The target is a chitinase from the fungal group leotiomyceta.

Target sequence: MEYVSWMNVMAYDLHGVWDGTNPIGSHVYAHTNLTEIDQAMDLFWRNDVDPKKINLGIGFYGRSFQLADSGCWKPGCTFKGGASEGACTKNSGTLSYKEIMQIIDQHNLTPYHDKEAAVKYVTWNEDQWVSYDDQETFQQKIQYANKLGLGGMLVW

Starting minibinder sequence: DEFEEALVEEATALSLSIMRRAPASSSRRLKISFNAERDGEHKTITADTRKHGDRITIDLEVSN

Folding the sequences together gives this model.
């Protein structure tokens, strides 16, 4: 890289309601899944990119979906749209961290932590689904970045 | 701007080289902000690169 000094790799918004128009299809997936992030980073290593020139960008908001079948709630299950909008964000398919924490408290939810993917998700009201990052999953991603010798982390 | 043109060319070449390595059997999108500084001037090229099969598209945006 003769002219490029550093790169910010946007490791968020990997999935959302827009997947319905892509070959991957209308299936719920966490938008910050570390396994998918690692697959993307491998492309950089195959191109001999210096890890110190990469900053890993993580979004601290959730991407949410309305499940097509309330009995199918794991990653890979189909969605029919974005989840109900939050009171603050007012945008179907996106919830702030604060809104997600309020939903968990109001519905007394136990979040599922996918430790390999370093993400969490919850379901509520039978068909609402959201994936998000919290302090625990963010720490896992920091450890990943440190292990690879990346230049740093950015939070959006 | 000679610096900007060189940066655009390098960002484009890097985005293509990186994404060419993605398996043709899957869709993949990489959004990368390439940053450069020269003589106190900072330039950013944002490349939104998508691969569907063997087809690669790159949308570029210049900022700063």
């Amino acid at each position: 890289m003769e002219y490029v000094s550093w790169m910010n790799v946007m490791a968020y918004d990997l999935h959302g309601v827009w997947d319905g128009t892509n070959p991957i299809g209308s299936h719920v997936y966490a938008h910050t899944n570390l396994t998918e992030i690692d697959q993307a980073m491998d492309l950089f290593w195959r191109n001999d990119v210096d890890p110190k020139k990469i900053n890993l960008g993580i979004g601290f908001y959730g991407r949410s979906f309305q499940l097509a079948d309330s009995g199918c709630w794991k990653p890979g299950c189909t969605f029919k749209g974005g989840a109900s909008e939050g009171a603050c964000t007012k945008n179907s398919g996106t919830l702030s961290y604060k809104e997600i924490m309020q939903i968990i408290d109001q519905h007394n939810l136990t979040p599922y932590h996918d430790k390999e993917a370093a993400v969490k998700y919850v379901t509520w009201n039978e068909d609402q689904w959201v994936s998000y990052d919290d302090q625990e999953t963010f720490q896992q991603k920091i450890q990943y970045a440190n292990k690879l010798g990346l230049g740093g982390m950015l939070v959006w | 701007d000679e610096f900007e043109e060189a940066l655009v060319e390098e960002a484009t070449a890097l985005s293509l080289s990186i994404m060419r390595r993605a398996p043709a059997s899957s869709s993949r999108r990489l959004k990368i902000s390439f940053n450069a500084e020269r003589d106190g001037e900072h330039k950013t090229i944002t490349a939104d690169t998508r691969k569907h099969g063997d087809r690669i598209t790159i949308d570029l945006e210049v900022s700063n």

Every structure and outcome described here is a computational prediction, and none has been tested in the laboratory.

The first variant puts isoleucine in place of the binder's Lys31 and arginine in place of Phe34. Both sit on the first strand, where Lys31 pairs through its backbone with target Met10 and Phe34 packs against target Val4 and Met7. Predicted binding is far weaker than for the starting design, and no reliable complex emerges. A charge in a hydrophobic patch is a plausible cause, although the edits cannot be separated.

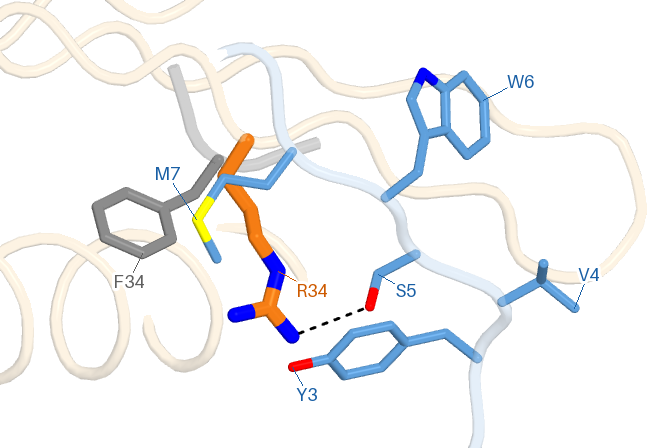
Arginine (orange) in place of binder Phe34 (gray), with target residues Tyr3 to Met7 in blue. Here and below, any dashes link polar atoms that lie close in one sampled model; the discussion ignores those that don't recur across predictions.

Isoleucine in place of Glu10 alters a binder helix residue that lies against target Met1 to Val4 and hydrogen-bonds to the backbone of Glu2, Tyr3 and Val4. Predicted affinity falls sharply, and the binder's placement becomes uncertain. The likely reason is that a hydrocarbon side chain cannot make those bonds.

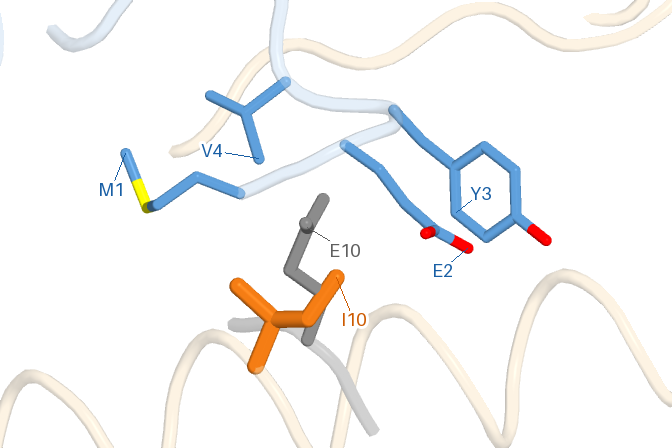
Isoleucine in place of binder Glu10, beside target Met1 to Val4.

Histidine in place of Arg21 comes with valine in place of Ile32. The arginine, on the binder's helix, rests on target Arg46, and the isoleucine on target Met7 and Phe44. This variant is predicted to bind more tightly and becomes the current lead. Val32 keeps both hydrophobic partners, while His21 adds a backbone hydrogen bond with Arg46. Separating two positive charges may help, though either edit could be responsible.

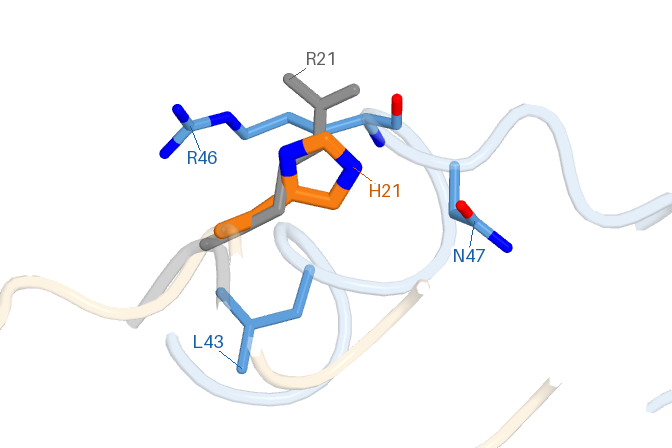
Histidine in place of binder Arg21, near target Leu43, Arg46 and Asn47.

The next variant has histidine in place of Leu14, which touches target Met1, and asparagine in place of His42, which lies against target Trp6 from the binder's second strand. It is a much poorer predicted binder, with no dependable docking. Polarity at position 14 or the loss of the ring beside Trp6 could be to blame.

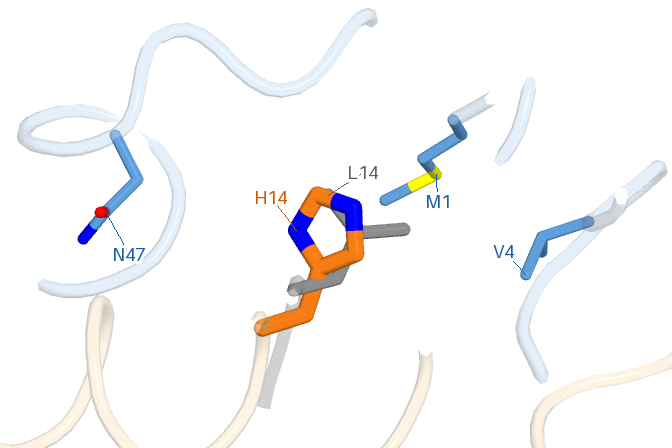
Histidine in place of binder Leu14, with target Met1, Val4 and Asn47.

Methionine in place of Ile18 is paired with glutamine in place of His21. On the target's helix, the isoleucine contacts Leu43, Phe44 and Asn47, and the histidine Arg46. Predicted affinity rises, and both edits join the current lead. Met18 keeps the same partners, Gln21 hydrogen-bonds to Asn47, and binder Leu14 now reaches target Asn47 and Val49. Together the edits seem to seat the helices more snugly.

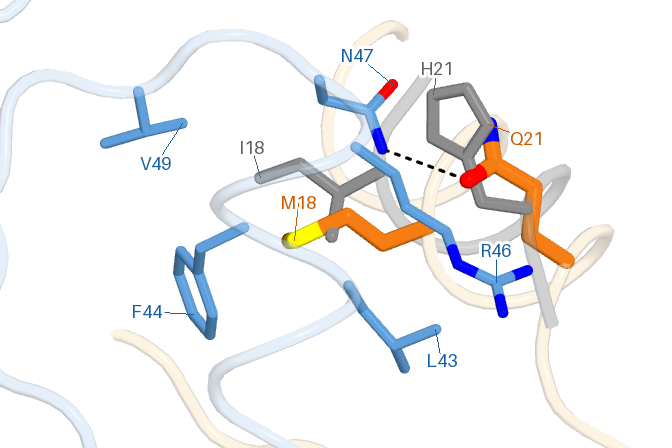
Methionine and glutamine in place of binder Ile18 and His21, facing target Leu43, Phe44, Arg46 and Asn47.

Phenylalanine in place of Arg28 changes a binder loop residue that grazes target Gln39, while histidine in place of Asn35 changes one that pairs with the backbone of target Ser5 and Trp6. The combination is predicted to be neutral and is not kept. Phe28 spreads over target Gln39, Ala40 and Leu43, and His35 retains the pairing and bonds to target Asn8. Why these additions bring no gain is unclear.

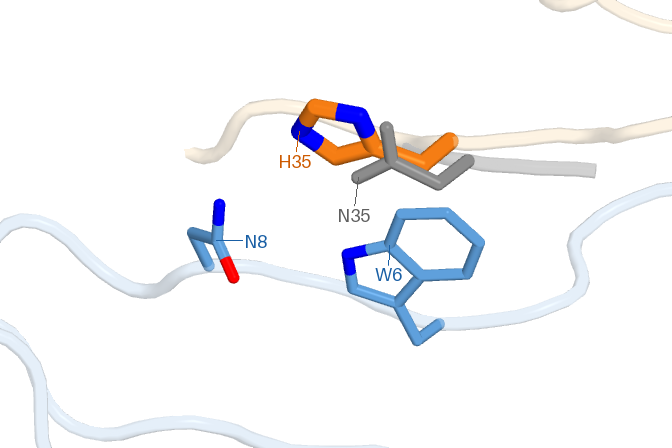
Histidine in place of binder Asn35, beside target Trp6 and Asn8.

Another variant carries glutamine in place of Ser33, a backbone partner of target Asn8, and aspartate in place of His52, which hydrogen-bonds to target Asn22. Predicted binding is about the same, so the current lead stands. Gln33 adds a bond to Asn8, whereas Asp52 only brushes target Pro23. The changes may cancel, or both may matter little.

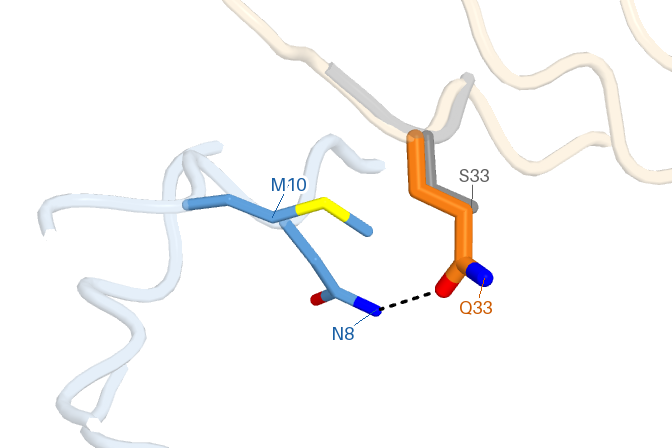
Glutamine in place of binder Ser33, near target Asn8 and Met10.

Leucine in place of Met18 revisits the binder position facing target Leu43, Phe44 and Asn47. Predicted binding is weaker. Leucine touches the same residues, but binder Val32 loses contact with Phe44. Methionine's flexible, unbranched chain probably shares this space more easily.

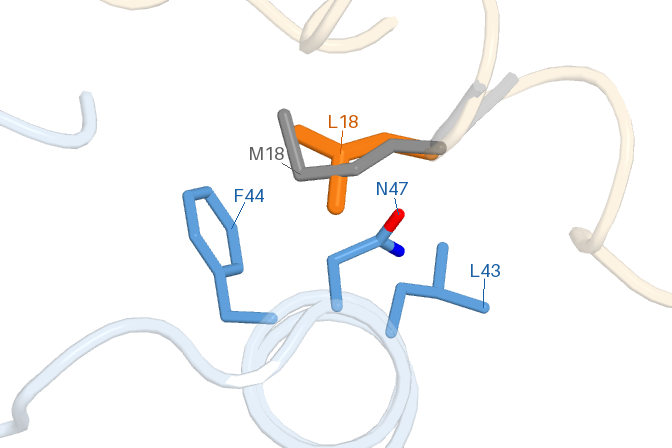
Leucine in place of binder Met18, against target Leu43, Phe44 and Asn47.

Arginine in place of Ala6 lengthens a binder helix residue resting on target Tyr3. Predicted affinity is essentially unchanged, and the edit is dropped. Arg6 still touches Tyr3, but binder Glu10 leaves target Val4 and nears the like charge of Glu2, and binder Met18 loses target Asn47. The position apparently accepts a long side chain without benefiting from it.

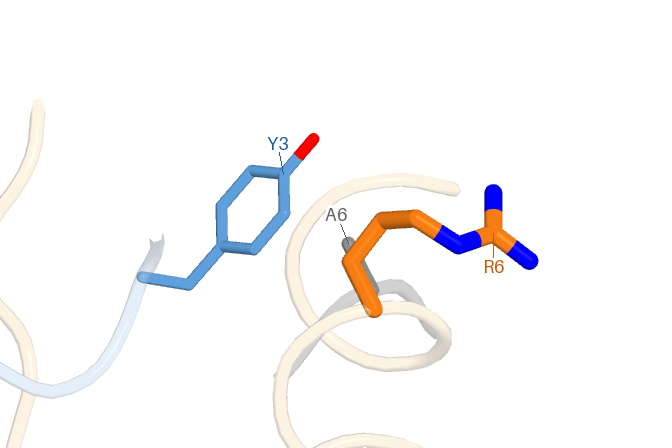
Arginine in place of binder Ala6, beside target Tyr3.

Phenylalanine in place of Leu14 enlarges the binder residue set among target Met1, Asn47 and Val49. The edit is predicted to be strongly deleterious. The ring keeps these partners and reaches target Phe44, but binder Val32 loses Phe44 and Met18 loses Asn47. The extra bulk appears to displace its neighbours.

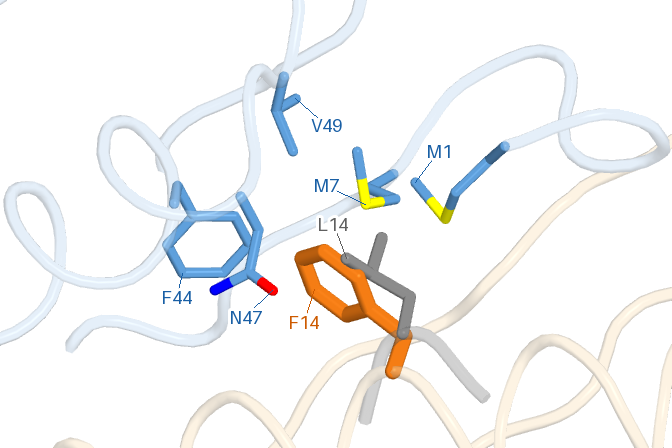
Phenylalanine in place of binder Leu14, among target Met1, Phe44, Asn47 and Val49.

Tryptophan in place of Leu14, at that same site, is combined with glutamate in place of Lys31, the strand partner of target Met10. The variant is predicted to bind far more weakly, and its position on the target is unresolved. Crowding would fit the phenylalanine result, although the charge reversal may contribute.

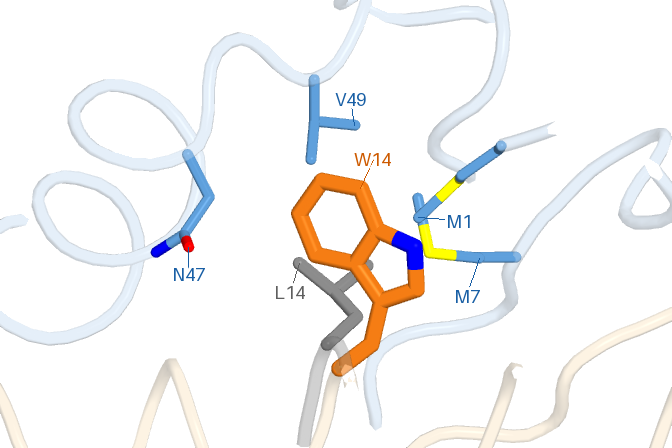
Tryptophan in place of binder Leu14, with target Met1, Met7, Asn47 and Val49.

Phenylalanine in place of Ala22, a loop residue skimming target Leu43, accompanies arginine in place of Glu37, which makes a backbone hydrogen bond with target Ser5. Predicted affinity falls. Phe22 packs against Leu43, and Arg37 keeps the bond while leaning on target Trp6, so the contacts do not explain the decline.

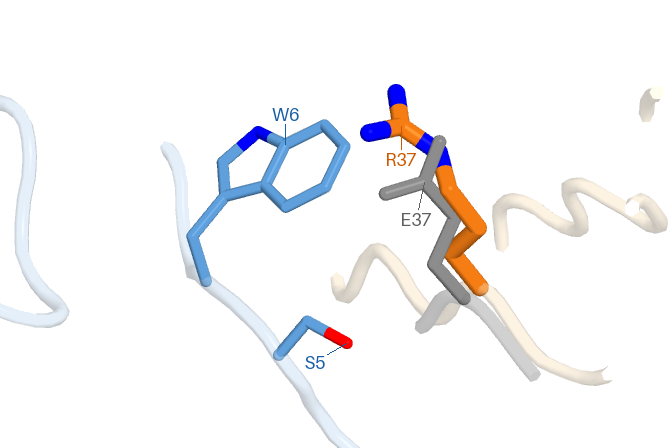
Arginine in place of binder Glu37, near target Ser5 and Trp6.

Valine in place of Phe34 shrinks the binder residue covering target Val4 and Met7, while phenylalanine in place of Ala36 enlarges one that lightly meets target Tyr3 to Ser5. Predicted binding is much weaker, and no trustworthy arrangement is found. The edits may leave a cavity at one site and overfill the other.

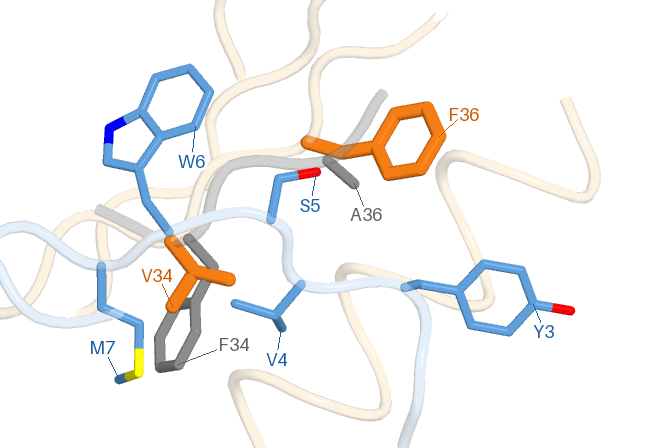
Valine and phenylalanine in place of binder Phe34 and Ala36, along target Tyr3 to Met7.

Proline in place of Ser27 alters a binder loop residue with only a glancing contact to target Asn22. This variant is a better predicted binder and becomes the current lead. Pro27 settles on target Ala40 and Leu43, and binder Ser26 gains a hydrogen bond to target Gln39. Proline probably stiffens the loop while offering a compact nonpolar surface to the target's helix.

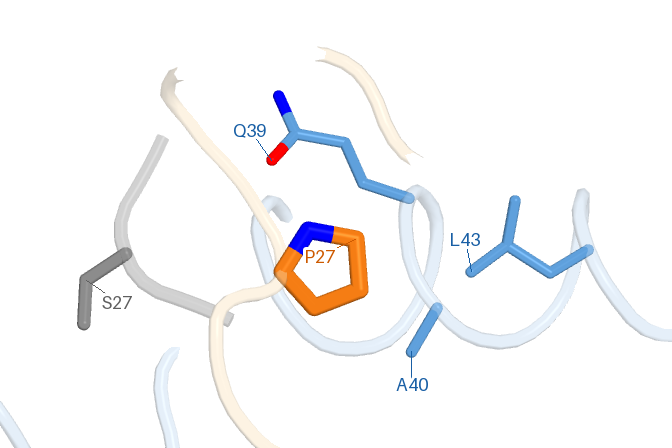
Proline in place of binder Ser27, near target Gln39, Ala40 and Leu43, with the old binder superimposed on the new pose.

Leucine in place of Phe34, on target Val4 and Met7, comes with glutamate in place of Arg38, which scarcely reaches target Tyr3. The variant is predicted to bind more weakly. Leu34 keeps its partners, but Glu38 makes no lasting contact, and binder Leu7, Ser26 and Pro27 lose target Tyr3, Gln39 and Leu43, respectively. A smaller residue at position 34 may let the binder shift, though its effect is not isolated.

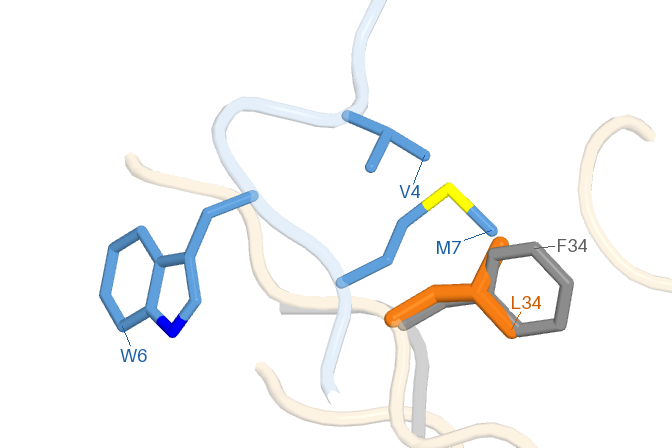
Leucine in place of binder Phe34, beside target Val4, Trp6 and Met7.

Isoleucine in place of Ala6 and phenylalanine in place of His42 change the binder residues touching target Tyr3 and Trp6. The pair is predicted to be deleterious. Both contacts survive, but binder Leu7 loses Tyr3, and Glu10 leaves target Val4 and approaches Glu2. Arginine at position 6 shifted Glu10 similarly without penalty, so that movement alone seems insufficient as an explanation.

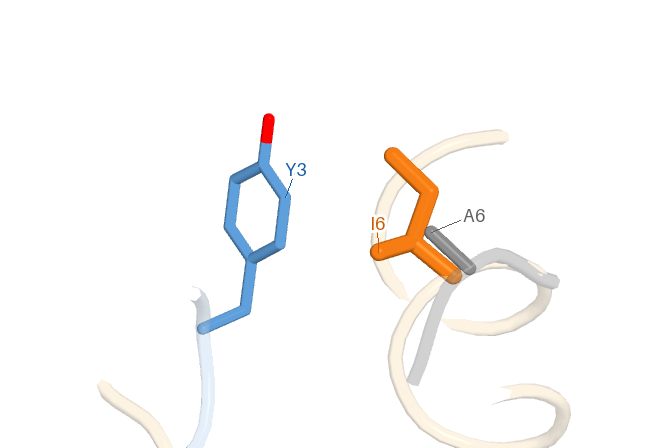
Isoleucine in place of binder Ala6, against target Tyr3.

Alanine in place of Glu10 removes the side chain bonded to the backbone of target Glu2 to Val4, and leucine in place of Arg28 alters a marginal contact with target Pro23. Predicted affinity falls steeply. Ala10 hardly reaches target Met1 and Val4, Leu28 merely brushes target Ile24, and binder Leu7 comes away from Tyr3 and Val4. The missing glutamate bonds are the likeliest cause.

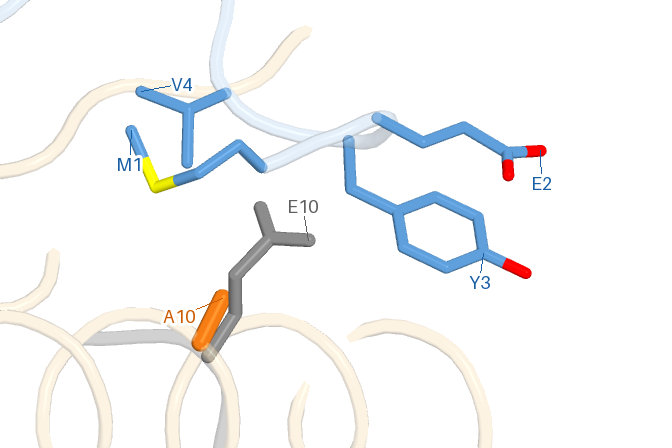
Alanine in place of binder Glu10, beside target Met1 to Val4.

Arginine in place of Ser26, which hydrogen-bonds to target Gln39, is tried with glutamine in place of Ser33, opposite target Asn8. Predicted binding holds level, and neither edit is retained. Arg26 lies along Gln39 and forms a salt bridge with target Glu36, while Gln33 again bonds to Asn8. Such polar contacts may do little more than replace interactions with water.

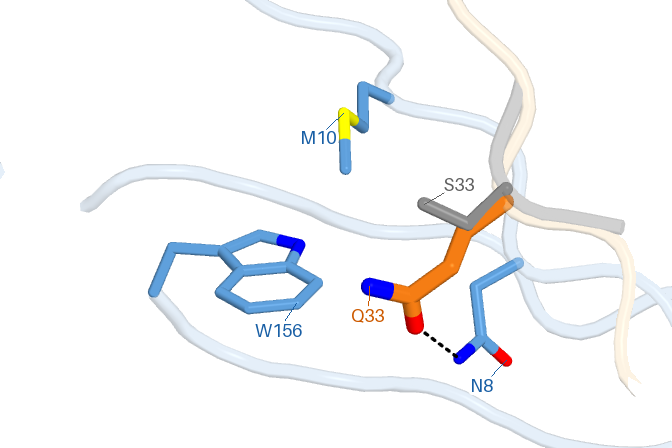
Glutamine in place of binder Ser33, with target Asn8, Met10 and Trp156.

Isoleucine in place of Glu10, against target Met1 to Val4, returns alongside lysine in place of Glu37, which bonds to target Ser5. The result is a far poorer predicted binder. Lys37 keeps its backbone bond and touches target Trp6. Ile10 contacts Met1 and Tyr3 without hydrogen bonds, and binder Leu7 again loses Tyr3 and Val4, suggesting that hydrophobic contact cannot substitute for the glutamate.

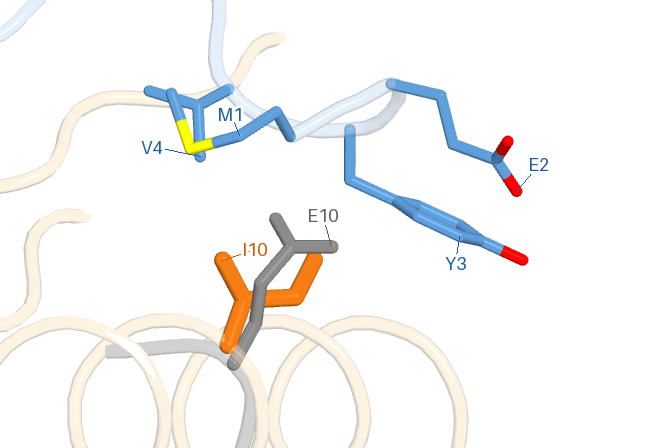
Isoleucine in place of binder Glu10, near target Met1 to Val4.

The best design overall carries methionine in place of Ile18, glutamine in place of Arg21, proline in place of Ser27 and valine in place of Ile32. It is predicted to bind far more tightly than the starting design, with a confidently modelled interface.

Final sequence: DEFEEALVEEATALSLSMMRQAPASSPRRLKVSFNAERDGEHKTITADTRKHGDRITIDLEVSN

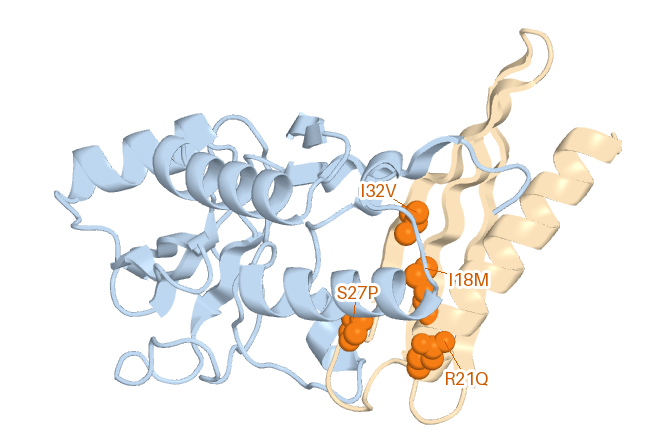
The final complex, with the target in pale blue, the binder in pale orange and the side chains that differ from the start as orange spheres.

Against this target, the predictions favor a binder that pairs a strand with target Ser5 to Met10 and lays a helix across the first residues of the target chain and the surface around Phe44 and Asn47. On the binder's helix, they favor glutamate at position 10 to hydrogen-bond to the target backbone, leucine at 14, flexible methionine at 18 and a neutral polar residue such as glutamine at 21. Proline at 27 suits target Ala40 and Leu43. On the strand, valine serves at 32, and phenylalanine appears preferable at 34, although its replacements always came with another edit.

The predictions disfavor nonpolar replacements for binder Glu10, rings at position 14 and leucine at 18. Added contacts from binder positions 26, 28, 33 and 35 bring no evident gain in the combinations tried, so preserving the backbone bonds and a close hydrophobic fit appears to matter more than enlarging the interface.